# Designing a helical minibinder against a DUF1493 protein

The site on this DUF1493 domain-containing protein from Burkholderiaceae posed a mixed chemical problem. It combined acidic side chains, a few basic ones, loops with exposed backbone and a stretch of nonpolar residues. A 90-residue minibinder had to accommodate all of them on one surface.

Target sequence: MSQFTWNEFEDFVRREAGVSPKKILTKGHAVEGDLDITGDDAIEFMESFFDKFPVQVGDFEFNRYFSGEGFSLIEVARMVFSRKHQAKYDKVPLTLGMLYQAILDGEWNNQRLESLPR

Starting binder sequence: SFIRFLRRLIRRIQRFLRNSDLSPRERRITLRNIRFLRMLLSIAEALPGVDQAEYEYRKNIVSDFVERFFRRMRRRMRRRRRRSRRRRRR

Predicted complex (target, then binder):
Amino acid sequence: MSQFTWNEFEDFVRREAGVSPKKILTKGHAVEGDLDITGDDAIEFMESFFDKFPVQVGDFEFNRYFSGEGFSLIEVARMVFSRKHQAKYDKVPLTLGMLYQAILDGEWNNQRLESLPR
Amino acid sequence: SFIRFLRRLIRRIQRFLRNSDLSPRERRITLRNIRFLRMLLSIAEALPGVDQAEYEYRKNIVSDFVERFFRRMRRRMRRRRRRSRRRRRR
Repeated sequence: MSQFTWNEFEDFVRREAGVSPKKILTKGHAVEGDLDITGDDAIEFMESFFDKFPVQVGDFEFNRYFSGEGFSLIEVARMVFSRKHQAKYDKVPLTLGMLYQAILDGEWNNQRLESLPR
Repeated sequence: SFIRFLRRLIRRIQRFLRNSDLSPRERRITLRNIRFLRMLLSIAEALPGVDQAEYEYRKNIVSDFVERFFRRMRRRMRRRRRRSRRRRRR
């Protein structure tokens, strides 16, 4: 059973994401969409998360929440040269609140975490 | 033009690469994005010129990409430096 506080989790996020000291972090912030953690950075971030906190990996799927480095580049190129092409963001948002709840739960469960209010 | 804009951005990232103390991973990411912008440049050079509206559209997308790149890199470098200071302390 985890005993980590929100403040301890927030410190982790600031360290791993390199967030400005003056940026206010909330549970609603999306790791990829709002903090710009994607691709290889997101792999490292999630590895650090599971290493730091006693959370069973459960049904966590990286590609469910994050774009791969190559996928993002291809999509940008299509958007640039095909005006009719609208980028489709097909990832489920992963928020800081979901990460913190996973710490409290001790396990990653997609349905449980994705049902949380933003 | 969009070609001239892309060349300017590539030079800006190349300067960042030369002038920054980057880890091997940070260097790899930077080089990958330079290659990507060169690919966009090659495609743009093979196409007809575009009007102002299309230019602004393309510029906004690529500008956003590059600004996100710099933001990510600054955050990553800050993270690395914080971890280094903690290990040396006391």

Every structure and outcome here came from computation, and none was measured in an experiment.

In the starting model, binder helix 2 and the early part of helix 3 lay against the target's nonpolar stretch, from Leu73 to Phe81. The arginine-rich end of helix 3 ran past the target's Glu16, Asp36, Asp41 and Glu44. Each step mutated the best design so far, and its mutations were carried forward only if the prediction improved.

## Step 1: Glutamate in place of Arg76

The variant with glutamate in place of Arg76, in binder helix 3, was predicted to bind less strongly. The arginine had formed salt bridges with the target's Asp41 and Glu44. The variant could not be placed reliably on the target, so its contacts were unknown, but repulsion between the new carboxylate and those acids was a plausible cause. The mutation was discarded.

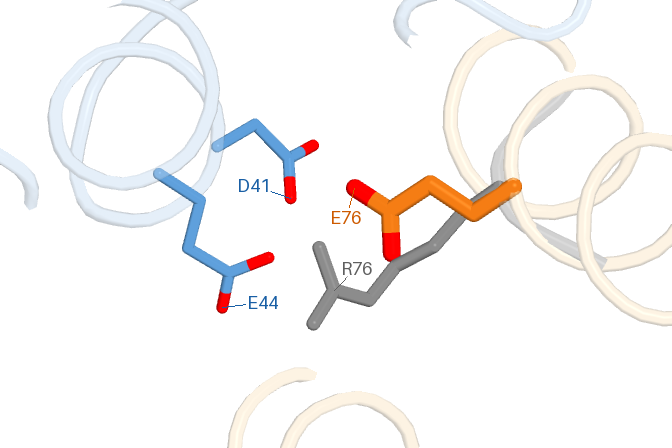
Glutamate in place of Arg76, overlaid on the earlier design's pose near target Asp41 and Glu44, with the old side chain gray, the new one orange and target residues blue. Only one of the repeated predictions is pictured each time, with dashes for its possible hydrogen bonds; a bond that most other predictions lack is treated as absent in the text.

## Step 2: Valine in place of Ile61, glutamate in place of Arg76

Against the best design so far, valine in place of Ile61 with glutamate in place of Arg76 gave weaker predicted binding. Ile61, also in helix 3, had rested against the target's Met79 and Val80. Again no dependable pose emerged. Since the glutamate had been harmful alone, the valine's contribution could not be judged, and neither was kept.

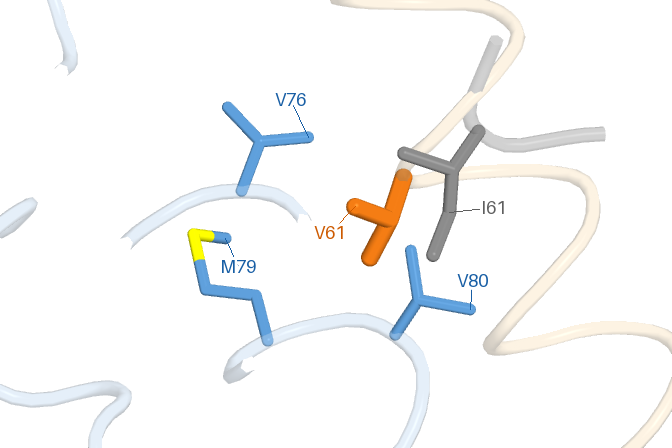
Valine in place of Ile61, with target Val76, Met79 and Val80.

## Step 3: Glycine in place of Ala44

The computed effect of glycine in place of Ala44, in helix 2, was neutral for binding. The alanine's methyl group had touched the target's Phe81, which glycine hardly reached. Binder Arg32 and Arg75 also lost packing against target Glu69 and Ala17, respectively. These contacts seemed to matter little, and without a gain Ala44 stayed.

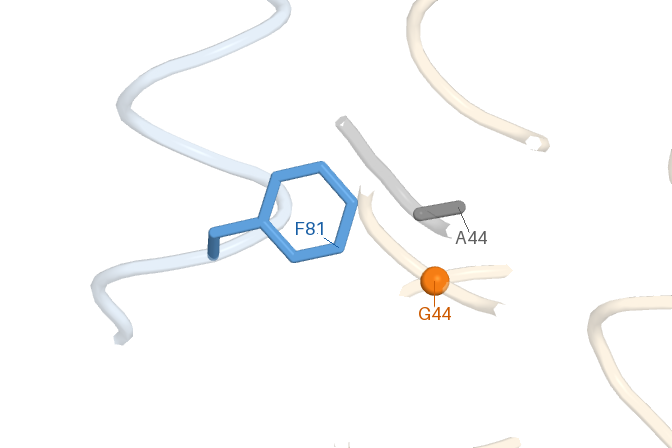
Glycine in place of Ala44, beside target Phe81.

## Step 4: Arginine in place of Tyr57

With arginine in place of Tyr57, in helix 3, predicted binding improved. The tyrosine had hydrogen-bonded to the backbone of target Met79 and lain against Met79 and Arg83. Arginine kept that hydrogen bond and the Arg83 contact, gave up the packing on Met79, and also bonded to the backbone of Val80. A guanidinium group can donate to neighboring carbonyls at once, which may have suited the end of this target helix. Arg57 was carried forward.

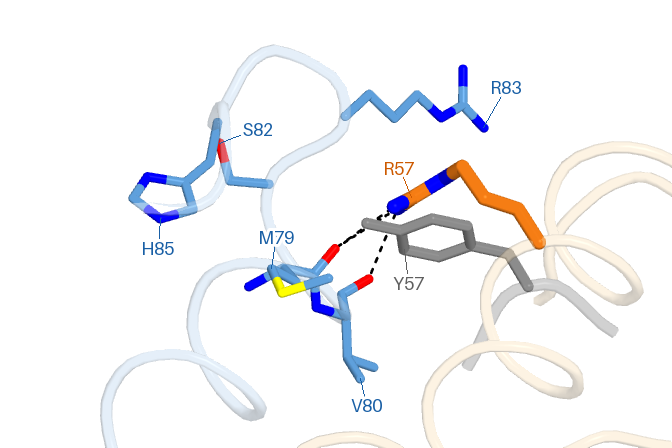
Arginine in place of Tyr57, with target Met79, Val80, Ser82, Arg83 and His85.

## Step 5: Tyrosine in place of Arg82

The variant with tyrosine in place of Arg82, late in helix 3, was expected to bind more strongly. The arginine had hydrogen-bonded to the backbone of target Arg14 and Val19, whereas the tyrosine leaned on target Arg15. Replacing a positive charge with an aromatic ring beside these basic residues may have outweighed the lost bonds. Tyr82 was kept.

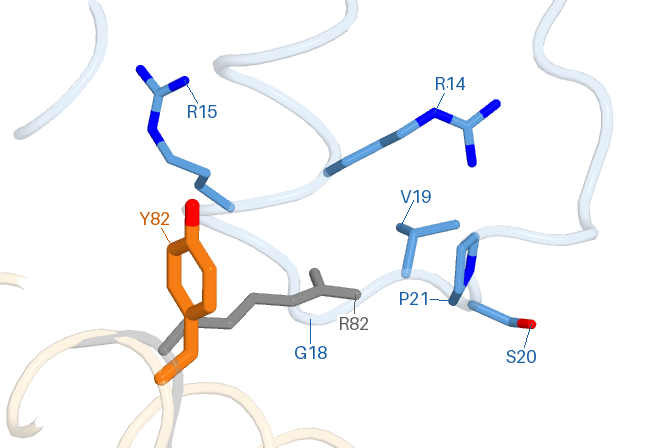
Tyrosine in place of Arg82, with target Arg14, Arg15 and the loop from Gly18 to Pro21.

## Step 6: Glutamine in place of Ala44, phenylalanine in place of Arg76

Compared with the best design so far, glutamine in place of Ala44 with phenylalanine in place of Arg76 was equivalent in predicted binding. Glutamine only grazed target Phe81. Phenylalanine lay against target Asp41, where arginine had made a salt bridge, and binder Arg68 and Arg72 gained contacts with target Asp36 and Thr38, respectively.

Neither mutation was retained. Although compensation was possible, the result suggested that step 1 had suffered more from adding a negative charge than from losing a positive one.

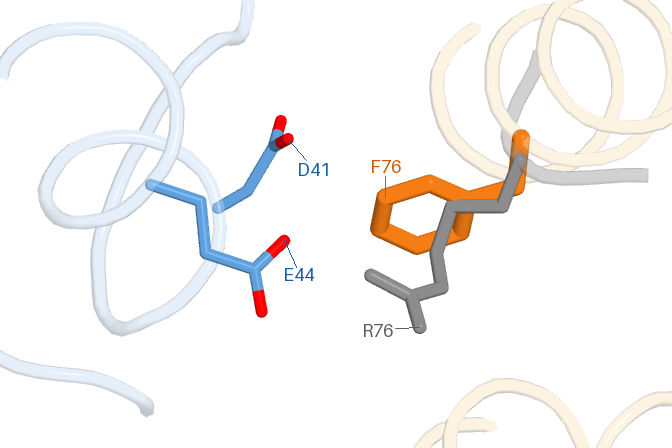
Phenylalanine in place of Arg76, near target Asp41 and Glu44.

## Step 7: Phenylalanine in place of Arg79

The modelled effect of phenylalanine in place of Arg79, in helix 3, was strongly unfavorable for binding. The arginine had lain along target Glu16, hydrogen-bonded to its backbone and paired with Glu44. The ring instead met target Arg14, Arg15 and Gly18, and binder Arg78 lost its hydrogen bond to Gly18. New contacts elsewhere apparently could not replace these polar interactions, so Arg79 stayed.

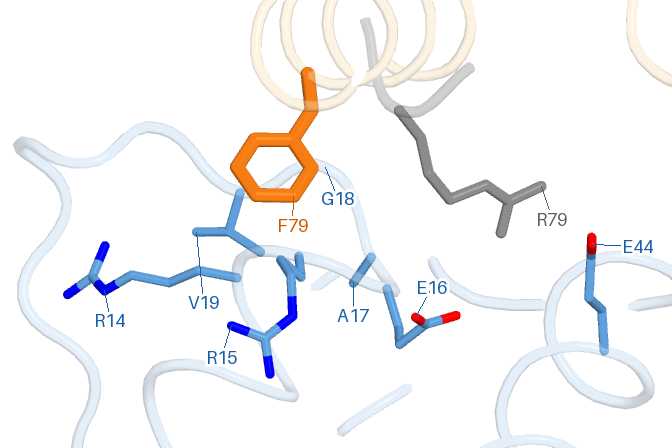
Phenylalanine in place of Arg79, with target Arg14 through Val19 and Glu44.

## Step 8: Alanine in place of Arg25, valine in place of Ile43

With alanine in place of Arg25 and valine in place of Ile43, both in helix 2, computed binding improved. Alanine gave up a salt bridge to target Glu44 and made no lasting contact, while valine touched target Phe81 as isoleucine had. The contacts did not explain the gain, and neither mutation could be credited alone. Both were carried forward.

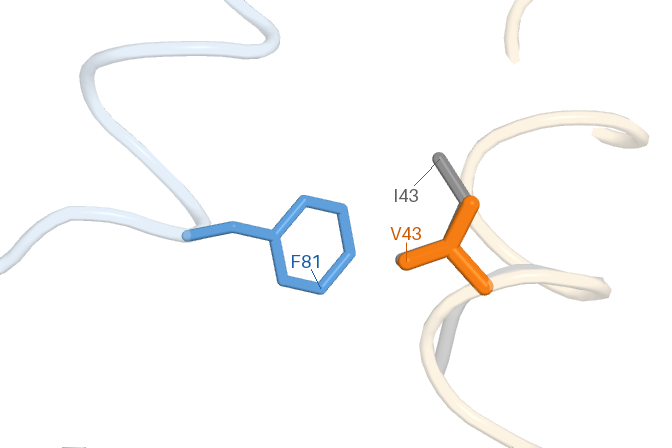
Valine in place of Ile43, beside target Phe81.

## Step 9: Proline in place of Arg71

The variant with proline in place of Arg71 was predicted to bind far less strongly. Arg71 had formed a salt bridge with target Asp36, and the variant had no trustworthy placement. Proline lacks both the charge and the amide hydrogen that a helix needs, so it may have distorted helix 3 as well as removing the bridge. It was discarded.

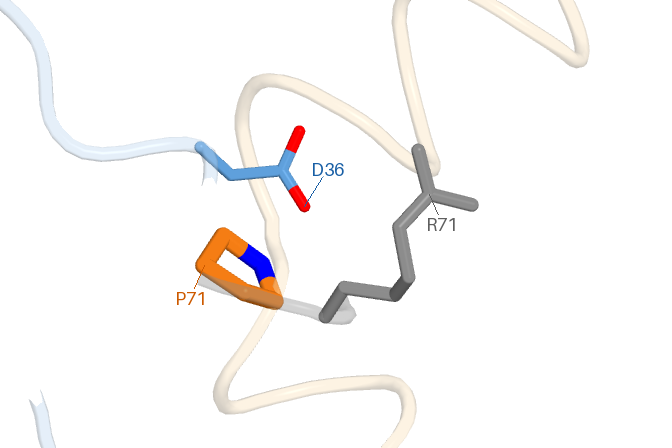
Proline in place of Arg71, overlaid on the earlier design's pose near target Asp36.

## Step 10: Tyrosine in place of Phe65

Relative to the best design so far, tyrosine in place of Phe65, in helix 3, gave weaker modelled binding. Both rings sat against target Leu73 and Val76, so the contacts offered no explanation. One possibility was the cost of taking a hydroxyl out of water and setting it on a nonpolar surface. Phe65 stayed.

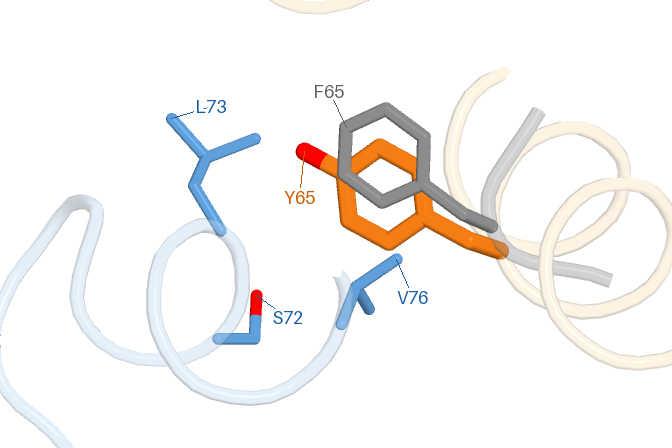
Tyrosine in place of Phe65, with target Ser72, Leu73 and Val76.

## Step 11: Asparagine in place of Glu54, proline in place of Arg78

The predicted effect of asparagine in place of Glu54 with proline in place of Arg78 was highly unfavorable for binding. Glu54 had paired with target Arg83, while Arg78 had touched target Gly18 and Ser20 and hydrogen-bonded to the Gly18 backbone. The variant's pose was uncertain. Another proline within helix 3 was a likely culprit, but the lost salt bridge could also have contributed. Both mutations were dropped.

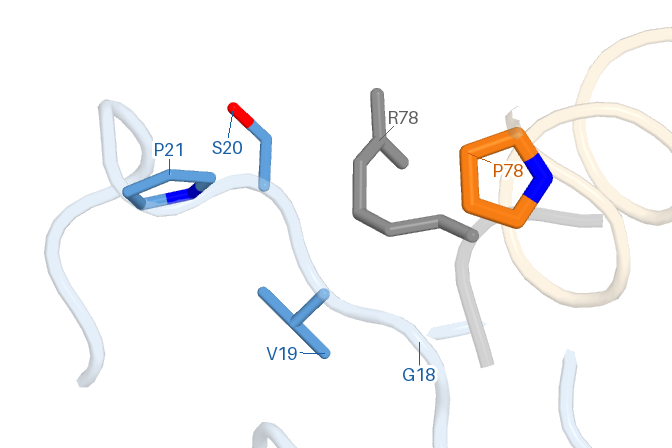
Proline in place of Arg78, overlaid on the earlier design's pose beside target Gly18 through Pro21.

## Step 12: Valine in place of Phe65, tyrosine in place of Arg79

With valine in place of Phe65 and tyrosine in place of Arg79, predicted binding weakened sharply. Phe65 had covered target Leu73 and Val76, and Arg79 had rested on target Glu16. No reliable complex emerged to show new contacts. The loss agreed with the sensitivity of both positions in steps 7 and 10, though it could not be divided between them. Neither mutation was kept.

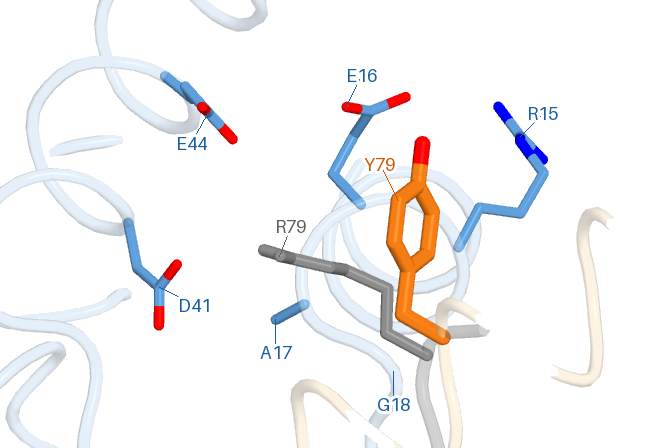
Tyrosine in place of Arg79, with target Arg15 through Gly18, Asp41 and Glu44.

## Step 13: Tyrosine in place of Phe36, lysine in place of Ile61

The variant with tyrosine in place of Phe36 and lysine in place of Ile61 was computed to bind more strongly. In helix 2, Phe36 had touched target Leu73, Val76 and Ala77. Tyrosine kept Leu73 and Val76, reached Phe71 and hydrogen-bonded to its backbone. Lysine retained the isoleucine's contact with target Val80 but not Met79. Nearby packing shifted, bringing binder Met39 onto target Leu73 and Val76.

Unlike the hydroxyl in step 10, this one found a partner, which may have helped, although neither mutation was tested alone. Both were carried forward.

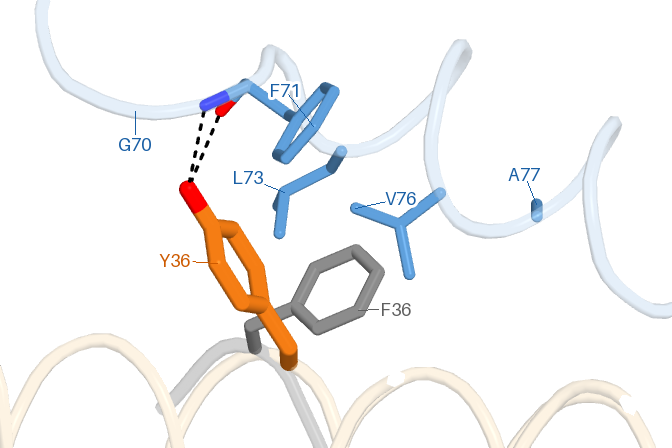
Tyrosine in place of Phe36, with target Gly70, Phe71, Leu73, Val76 and Ala77.

## Step 14: Tyrosine in place of Leu47

Against the best design so far, tyrosine in place of Leu47, in a binder loop, gave about the same predicted binding. Leucine had touched target Phe81, whereas tyrosine found no stable partner, and binder Ala44 lost its Phe81 contact too. As in step 3, this edge of the interface appeared tolerant. Leu47 stayed.

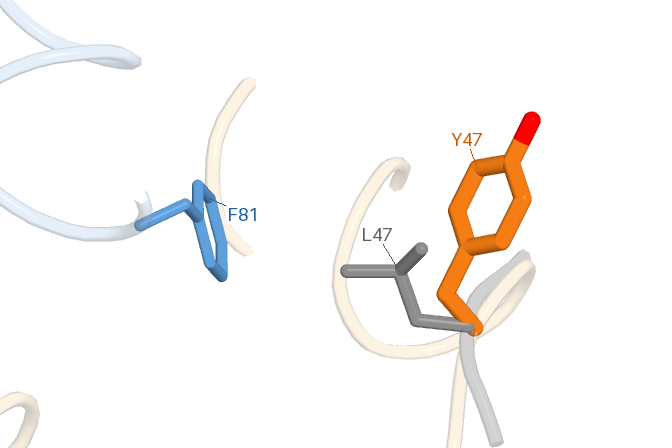
Tyrosine in place of Leu47, near target Phe81.

## Step 15: Methionine in place of Arg32, isoleucine in place of Arg75

The computed effect of methionine in place of Arg32 with isoleucine in place of Arg75 was very unfavorable for binding. In helix 2, Arg32 had made a salt bridge with target Glu69, while methionine held no consistent contact. In helix 3, Arg75 had paired with target Asp36, bonded to the Leu35 backbone and touched Gly18, while isoleucine merely lay against Asp36. Depriving these acids of partners probably explained the loss, with each mutation's share unknown. Both were rejected.

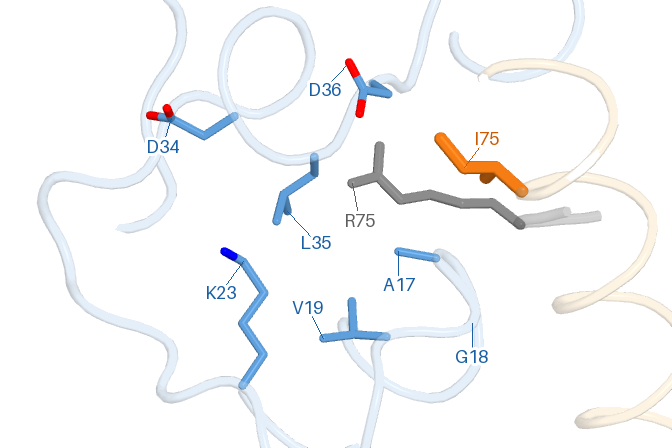
Isoleucine in place of Arg75, with target residues including Gly18, Lys23, Leu35 and Asp36.

## Step 16: Valine in place of Met39

With valine in place of Met39, in helix 2, modelled binding weakened greatly. Methionine had spanned target Leu73, Val76 and Ala77, but valine reached only Leu73. Binder Leu40 picked up Ala77, while binder Arg32 and Phe65 lost packing against target Glu69 and Phe71, respectively. The short, branched side chain probably could not fill the same space, and Met39 stayed.

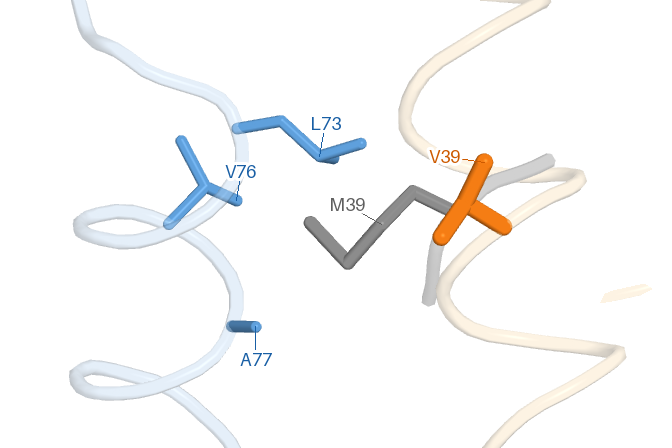
Valine in place of Met39, with target Leu73, Val76 and Ala77.

## The resulting design

The best design overall came from step 13. It carried Ala25, Tyr36, Val43, Arg57, Lys61 and Tyr82. Its predicted binding was far better than that of the starting design, and its interface was modelled with confidence.

Final binder sequence: SFIRFLRRLIRRIQRFLRNSDLSPAERRITLRNIRYLRMLLSVAEALPGVDQAEYERRKNKVSDFVERFFRRMRRRMRRRRYRSRRRRRR

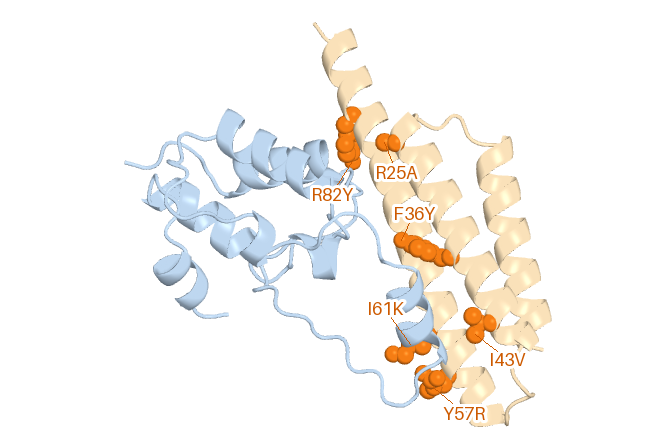
The whole final complex, with the target pale blue, the binder pale orange and the side chains that differ from the start as orange spheres.

## What the predictions favored for this target

Over the target's nonpolar stretch, the predictions favored a long, flexible hydrophobic side chain at binder position 39 and phenylalanine over tyrosine at 65. At the margins, they favored hydrogen-bond donors that reached target backbone: Arg57 and, less certainly, Tyr36, which arrived together with Lys61. Binder positions 44 and 47, near target Phe81, tolerated the changes tried.

Facing the target's acids, the predictions favored arginine at binder position 79 and at one or both of 32 and 75. Binder Arg71, Arg72 and Arg83 also formed salt bridges, though the value of those charges was never isolated. Beside the target's basic Arg14 and Arg15, tyrosine suited binder position 82 better than arginine did.

The binder changes to avoid, by these predictions, were an acid at 76, an aromatic ring at 79, a short branched side chain at 39, an unpartnered hydroxyl at 65 and proline within helix 3.